# Designing an Fv against a mixed aromatic and charged surface

The target is a DUF1214 domain-containing protein from Pseudomonadota, and the binder is an antibody Fv with chains VH and VL. The site poses a mixed chemical problem. Strand residues F40, Y46 and Y110 and helix residue Y66 offer broad aromatic surface, which favors shape-matched, largely nonpolar partners. Around them sit charges, K38, K73 and R108 on one side of the ledger and D69 on the other, which reward an opposite charge and punish a poorly placed one. A good binder must serve both demands at once.

Both the structures and the binding outcomes here are computed, the outcomes coming from scores on predicted interfaces; nothing is measured.

Target: MTDDPATQYLMALADNNGNLLEAGKLYKLDVPAQMPVKQFWALTVYDRATNAFIYSDSNRTTLSSYDLDSMKKNADGSVTLYVGPKAPEGLASNWIPTEGRRPLPAMRLYGPTEALNNKTFKLPDFQLA

Starting VH and VL: VH: QVQLVQSGAEVKKPGSSVKVSCKASGYTIRSHMLHWVRQAPGQGLEWMGVINTRTGYTDYNQRFKGRVTITADESTSTAYMELSSLRSEDTAVYYCARDNPFLSGLAYWGQGTLVTVSS VL: DIVMTQTPLSLSVTPGQPASISCRSSRSIVDFDLGTLLHWYLQKPGQSPQLLIYKVSNRHIGVPDRFSGSGSGTDFTLKISRVEAEDVGVYYCSQSLEFPFTFGQGTKLEIK

Predicted complex (target, then binder):
Amino acid sequence: MTDDPATQYLMALADNNGNLLEAGKLYKLDVPAQMPVKQFWALTVYDRATNAFIYSDSNRTTLSSYDLDSMKKNADGSVTLYVGPKAPEGLASNWIPTEGRRPLPAMRLYGPTEALNNKTFKLPDFQLA
Amino acid sequence: QVQLVQSGAEVKKPGSSVKVSCKASGYTIRSHMLHWVRQAPGQGLEWMGVINTRTGYTDYNQRFKGRVTITADESTSTAYMELSSLRSEDTAVYYCARDNPFLSGLAYWGQGTLVTVSS
Amino acid sequence: DIVMTQTPLSLSVTPGQPASISCRSSRSIVDFDLGTLLHWYLQKPGQSPQLLIYKVSNRHIGVPDRFSGSGSGTDFTLKISRVEAEDVGVYYCSQSLEFPFTFGQGTKLEIK
Repeated sequence: MTDDPATQYLMALADNNGNLLEAGKLYKLDVPAQMPVKQFWALTVYDRATNAFIYSDSNRTTLSSYDLDSMKKNADGSVTLYVGPKAPEGLASNWIPTEGRRPLPAMRLYGPTEALNNKTFKLPDFQLA
Repeated sequence: QVQLVQSGAEVKKPGSSVKVSCKASGYTIRSHMLHWVRQAPGQGLEWMGVINTRTGYTDYNQRFKGRVTITADESTSTAYMELSSLRSEDTAVYYCARDNPFLSGLAYWGQGTLVTVSS
Repeated sequence: DIVMTQTPLSLSVTPGQPASISCRSSRSIVDFDLGTLLHWYLQKPGQSPQLLIYKVSNRHIGVPDRFSGSGSGTDFTLKISRVEAEDVGVYYCSQSLEFPFTFGQGTKLEIK
């Protein structure tokens, strides 16, 4: 019998060069159009120092596949999400504020598919924007 | 206004198939998952399966494995549930239902479709 | 599968009196970020189910405040502080932590 976990979390401590994610920097994440979820994905950004939500004027701690129709999309149907102290011009819809805190991002995958469980899918790393 | 309007009642013979439609309005069908739940006469609710209408991924209750197929047509904003190899115990009201985001329950339900399986 | 068990399966209540329905899950239905994924539905006679309470204690829009939900761990309760005639029907608890989503057996509420 195979147990499929209901949810998996992909935590990021470092960018694509292996450098720890820093306060005050703007990072981006390319989210493919085809995510390995039966239900939804959600990127939540915590304060790394406290593991708690980062409070901001927008109160946005999370962007998810439920927000896709309000986001700016890439031509291939993927989206680029931004994590940092300020939104890129015209991209507030794709941005999670860090308020100068060190980010601890978690990509949460609800209803993971076999591609995730057998590791044929890999989420791209965060990159400096 | 979110609405889910299902196809009409059907009478079927054992061994045949039924395909129930669920037309969505008041929201973009690809923005939420659609579930199918059935209720035999005098019985409780039984989850049959789900489609992620954006991606096409499906998941089915193993109780129905091989007999249920859920599809969606975004151009008509309509989801379908097909149940094959019908038996008399498949007589039930079949509901489509739309989730609330973040697994917060099934907030919108179709009116139900009675499928009667009899010889 | 997560089994949801309701008690009682039937109750008859004098109008204006309180009612209480229990639901137990066979294991934890908690998600770290989303909370406890326990929901309550009412199916009035001849109608589709309707969402009453989501995530233990949150009333769905339009649900009167005489309905309240509580519980933790695997034990949950729906309370109606003062039952009215429009409250008759069958109440179901449900979990949405994992597929298949599962429902309790239902509790039929009648007015006596």

Residues are numbered sequentially along each chain. In the starting model, VH D99, P101, F102 and L103 (CDR-H3) cover the aromatic patch, while CDR-H1 and CDR-H2 handle K38, Q39, L68 and D69. VL D33 (CDR-L1) forms a salt bridge with target R108. This design is the first current lead.

## 1. VH N52L + D59Y

Consider VH N52L + D59Y, which is predicted to worsen binding. Both residues sit in CDR-H2. In the current lead, the N52 side chain hydrogen-bonds to the target backbone at K38 and Q39, and D59 forms a salt bridge with K38. Neither new side chain is placed reliably by the model. A likely reason is that leucine cannot hydrogen-bond through its side chain and tyrosine lacks aspartate's negative charge. The current lead stays.

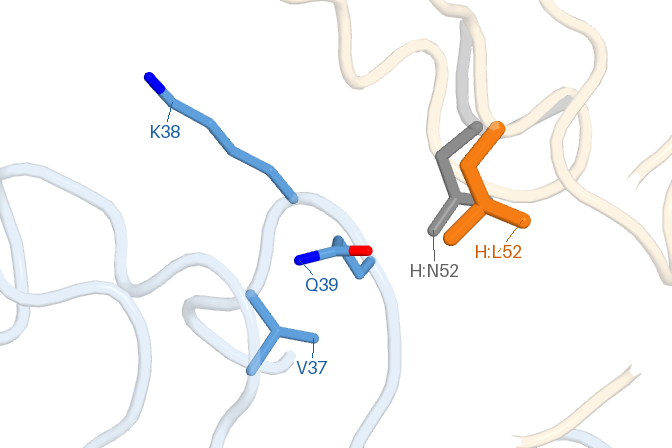
VH N52L laid onto the earlier design's pose, near target V37, K38 and Q39; the old side chain is gray, the new one orange and the target's residues blue. In every panel, a dashed line is a polar contact in that particular model; some don't hold up in repeat predictions, and the text doesn't count them.

## 2. VH P101F + VL D31W

With VH P101F + VL D31W, the binder appears, in the prediction, to bind the target far less tightly. P101 in CDR-H3 rests against target Y66, and D31 in CDR-L1 hydrogen-bonds to Y110. The positions of both replacements are uncertain, so their new contacts cannot be read. Both are much bulkier than what they replace, and crowding is a plausible cause. The current lead stays.

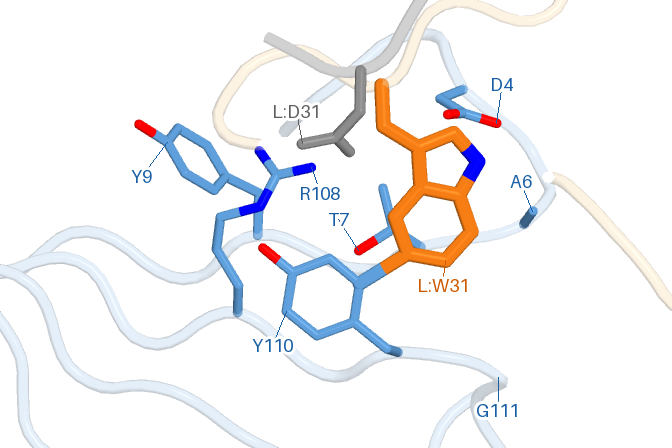
VL D31W beside target Y9, R108 and Y110.

## 3. VH R54K + L103F

With VH R54K + L103F, predicted binding weakens greatly. R54 in CDR-H2 lies along target L68 and pairs with D69; L103 in CDR-H3 covers F40 and Y110. The model gives no dependable placement for K54 or F103. Lysine keeps the positive charge, so charge alone probably does not account for the loss, and the pair cannot be separated. The current lead stays.

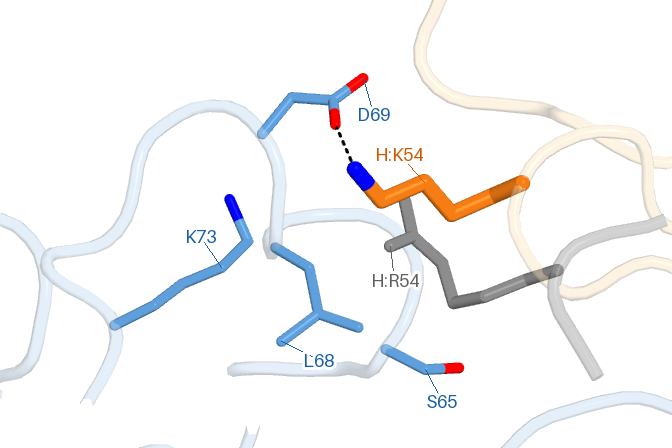
VH R54K near target S65, L68, D69 and K73.

## 4. VH L103K + VL L34F

On the matter of VH L103K + VL L34F, predicted binding is essentially unaffected. K103 still touches target F40 and Y110, and F34 in CDR-L1 keeps L34's contact with Y110 while also reaching F40. Elsewhere, VH D99 now lies against Y66, but the salt bridge from VH R30 to D69 disappears. Lysine's long aliphatic stem may let it stand in for leucine here. With no predicted gain, the current lead stays.

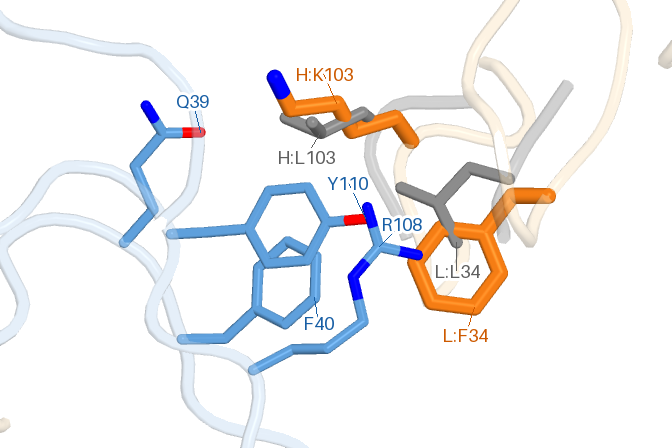
VH L103K and VL L34F around target Q39, F40, R108 and Y110.

## 5. VH T28G + VL E98Q

Consider VH T28G + VL E98Q, which is predicted to leave binding about where it was. T28 in CDR-H1 only grazes target D69, and G28 has no lasting contact. E98 in CDR-L3 brushes A6, as does Q98. The R30 salt bridge with D69 is lost again. Residues with so little contact probably have little to lose. The current lead stays.

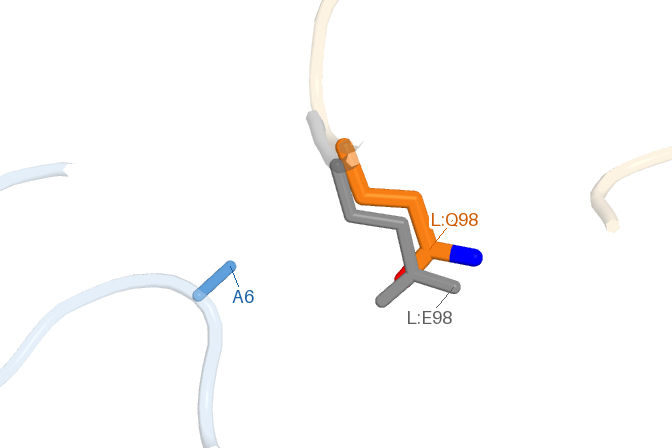
VL E98Q beside target A6.

## 6. VH Y57S + VL F32W

With VH Y57S + VL F32W, the binder appears, in the prediction, to bind the target less tightly. Y57 in CDR-H2 covers target K38 and T113, whereas F32 in CDR-L1 makes only light contact with Y9 and Y46. Neither new residue has a trustworthy position. Serine is far smaller than tyrosine and probably leaves surface uncovered, though the tryptophan may contribute too. The current lead stays.

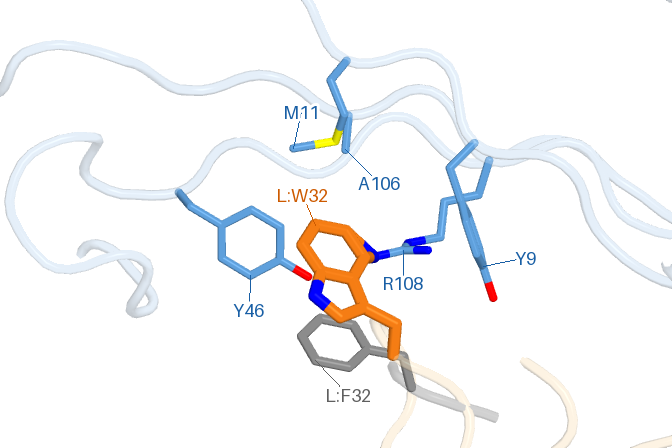
VL F32W near target Y9, Y46 and R108.

## 7. VH P101I + VL F32L

With VH P101I + VL F32L, predicted binding holds roughly steady. I101 remains against target Y66, as P101 was. L32 still grazes Y9 but no longer reaches Y46. Isoleucine is nonpolar like proline, which may be why the contact with Y66 survives. The current lead stays.

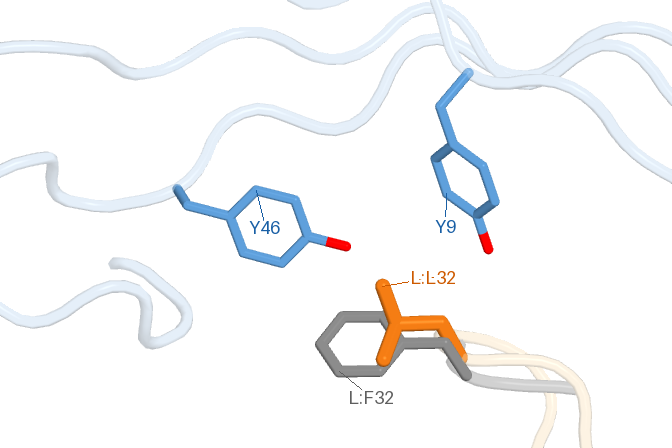
VL F32L beside target Y9 and Y46.

## 8. VH R54H + Y57I

On the matter of VH R54H + Y57I, predicted binding suffers. Both changes fall in CDR-H2: R54 supplies the salt bridge to target D69 and covers L68, while Y57 covers K38 and T113. The model cannot settle either new side chain. Histidine is shorter than arginine and often uncharged, so it is probably a weaker partner for D69. The share owed to Y57I remains unknown. The current lead stays.

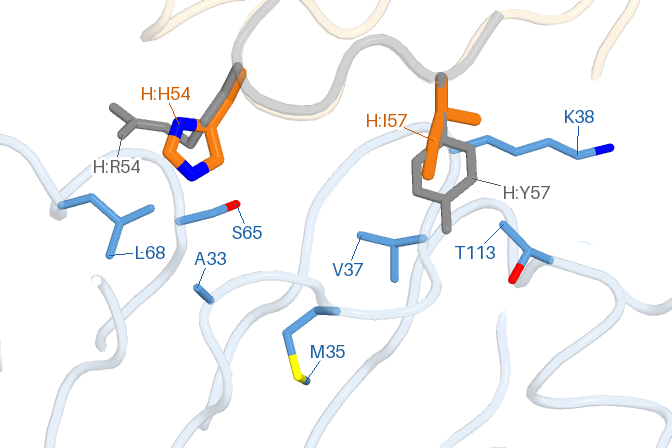
VH R54H and Y57I near target K38, L68, D69's neighbor S65, and T113.

## 9. VH S31W + L103H

Consider VH S31W + L103H, which is predicted to worsen binding severely. S31 in CDR-H1 has only slight contact with target Y66 and D69; L103 covers F40 and Y110. Both new residues are poorly resolved in the model. Tryptophan is much larger than serine and may not fit, while histidine is more polar than the leucine it replaces. The current lead stays.

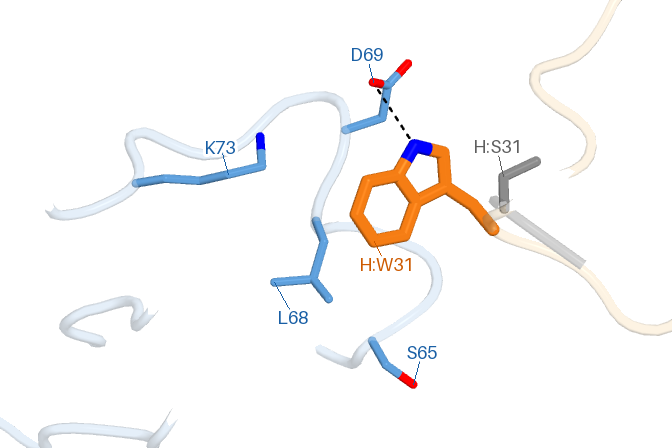
VH S31W near target S65, L68, D69 and K73.

## 10. VH N52F + P101G

With VH N52F + P101G, the binder appears, in the prediction, to bind the target far less tightly. The change at 52 removes the side chain that hydrogen-bonds to the backbone of target K38 and Q39, and the change at 101 removes the ring resting on Y66. No reliable contacts can be assigned to either replacement. Phenylalanine cannot make N52's hydrogen bonds, and glycine has no side chain to cover Y66; either could matter. The current lead stays.

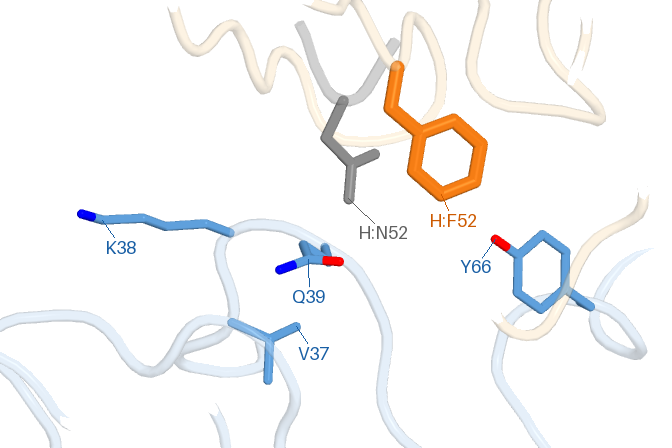
VH N52F near target V37, K38, Q39 and Y66.

## 11. VH F102L + L103I

With VH F102L + L103I, predicted binding weakens greatly. These CDR-H3 neighbors cover the heart of the aromatic patch: F102 meets target F40, S64 and Y66, and L103 meets F40 and Y110. The model is unsure where L102 and I103 go. Losing the aromatic ring at 102 is a plausible cause, though L103I may share the blame. The current lead stays.

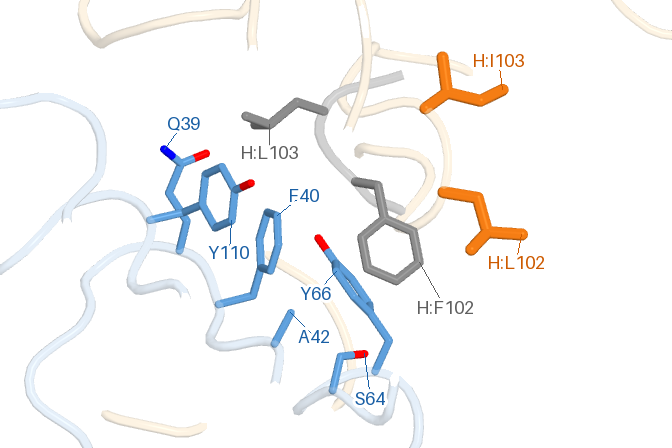
VH F102L and L103I laid onto the earlier design's pose, around target F40, S64, Y66 and Y110.

## 12. VH P101R + F102W

On the matter of VH P101R + F102W, predicted binding improves greatly. R101 keeps the contact with target Y66. W102 retains F102's contacts with F40, S64 and Y66, adds A42, and its backbone hydrogen-bonds to Y66. VL D31 gains a hydrogen bond to Y9, while VH D99 loses its own to Y66. Tryptophan's larger aromatic surface probably helps, but the two changes arrive together. Both carry forward, and this mutant becomes the current lead.

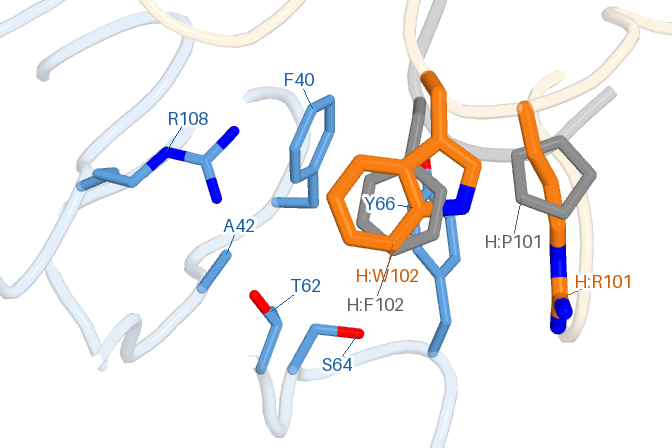
VH P101R and F102W around target F40, A42, S64 and Y66.

## 13. VH Y57H + VL L97A

Consider VH Y57H + VL L97A, which is predicted to improve binding. In the current lead, Y57 covers target V37, K38 and T113. H57 keeps K38, gives up T113, and its side chain hydrogen-bonds to the V37 backbone. In CDR-L3, A97 grazes A6 just as L97 did. The new hydrogen bond is a reasonable explanation, though not an isolated one. Both changes carry forward in the new current lead.

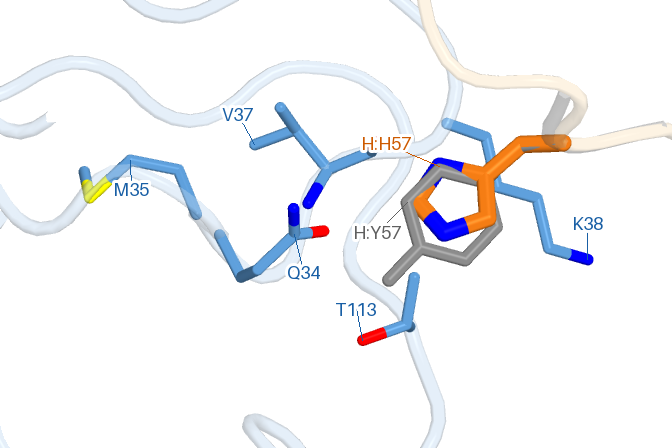
VH Y57H near target V37, K38 and T113.

## 14. VH I29F + VL L34I

With VH I29F + VL L34I, the binder appears, in the prediction, to bind the target more tightly. Position 29 in CDR-H1 has no steady target contact before or after. I34 in CDR-L1 stays against target Y110, as L34 did, while VL F32 loses its contact with Y9. These contacts do not explain the gain. Both changes carry forward, and this mutant is the current lead.

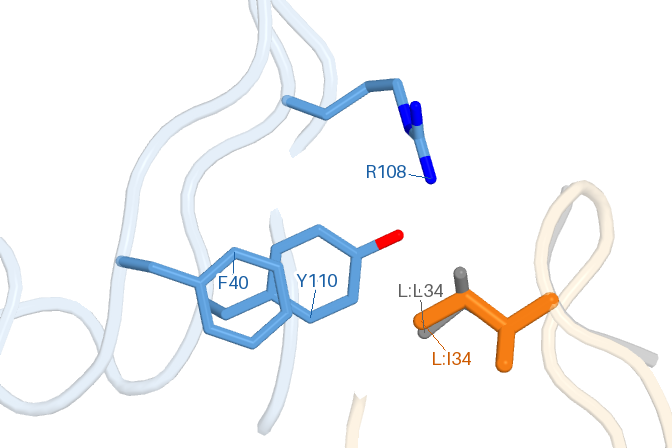
VL L34I near target F40, R108 and Y110.

## 15. VH R30K + W102F

With VH R30K + W102F, predicted binding weakens greatly. K30 makes no steady contact, so the salt bridge from R30 to target D69 is gone. F102 keeps F40, S64 and Y66 but loses A42 and the backbone hydrogen bond to Y66; D99 regains its own bond to Y66. The smaller ring at 102 probably costs contact, though R30K clouds the verdict. The current lead stays.

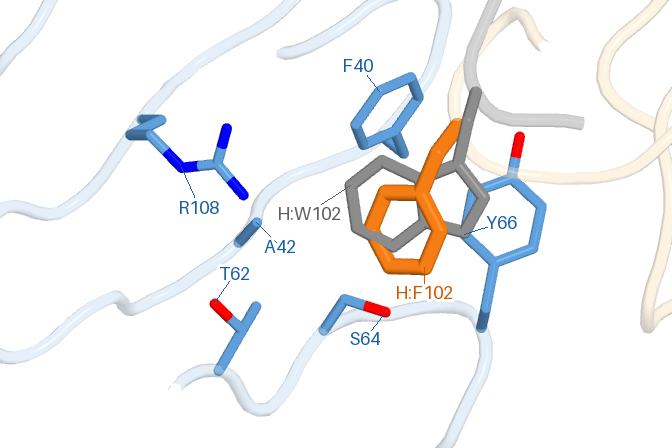
VH W102F around target F40, A42, S64 and Y66.

## 16. VH R54Y + R101Q

On the matter of VH R54Y + R101Q, predicted binding suffers badly. Y54 still covers target L68 but loses the salt bridge with D69, even as it removes a positive charge from near K73. Q101 remains against Y66. The lost charge pairing at 54 is a likely contributor, but R101Q also removes a positive charge, and the two effects cannot be split. The current lead stays.

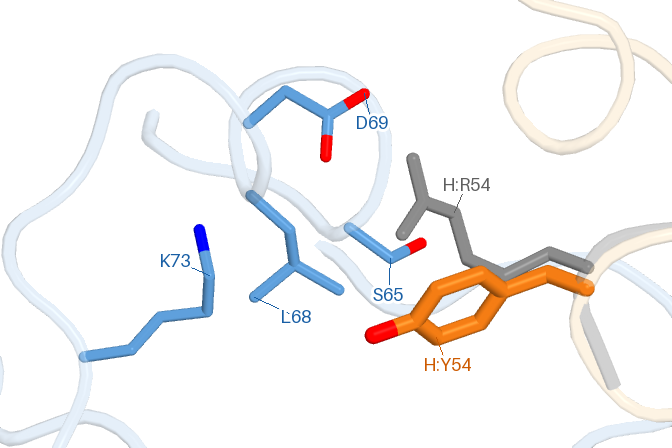
VH R54Y near target L68, D69 and K73.

## The best design and its lessons

The best design overall is the mutant from trial 14. It carries VH I29F, Y57H, P101R and F102W with VL L34I and L97A, and its predicted binding is far stronger than the starting design's.

Final VH and VL: VH: QVQLVQSGAEVKKPGSSVKVSCKASGYTFRSHMLHWVRQAPGQGLEWMGVINTRTGHTDYNQRFKGRVTITADESTSTAYMELSSLRSEDTAVYYCARDNRWLSGLAYWGQGTLVTVSS VL: DIVMTQTPLSLSVTPGQPASISCRSSRSIVDFDIGTLLHWYLQKPGQSPQLLIYKVSNRHIGVPDRFSGSGSGTDFTLKISRVEAEDVGVYYCSQSAEFPFTFGQGTKLEIK

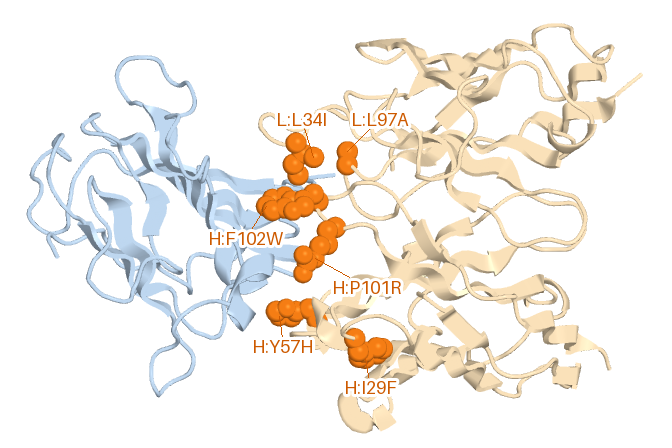
The whole final complex, with the target pale blue, the binder pale orange and the side chains that differ from the start as orange spheres.

The predictions favor a large aromatic side chain at VH 102, over target F40, A42, S64 and Y66. Tryptophan appears in every lead from trial 12 onward, and both leucine and phenylalanine accompany large losses, although always beside another change. At VH 101, arginine belongs to the best designs and isoleucine is tolerated, while phenylalanine, glycine and glutamine each appear in much weaker mutants.

In CDR-H2, the predictions favor keeping arginine at VH 54, facing D69 and L68: lysine, histidine and tyrosine all accompany losses. They also favor asparagine at VH 52, whose side chain reaches the target backbone, over leucine or phenylalanine. At VH 57, histidine looks better than tyrosine, and serine and isoleucine look worse. Keeping an acid at VH 59 to face K38 is sensible, though its one test is shared with N52L.

VH 103 is best left as leucine. Lysine is tolerated in one pairing, while phenylalanine, histidine and isoleucine all sit in much weaker mutants. On VL, D33 is never changed, but its modelled salt bridge with R108 argues for keeping it. A small nonpolar residue suits VL 34, and tryptophan at VL 31 or 32 is best avoided.

In short, this target seems to want a broad aromatic surface at the center, well-matched charges and hydrogen bonds at the edges, and no added bulk where space is unproven. Because the changes come in pairs, each of these lessons is a lead for single-change tests, not a settled rule.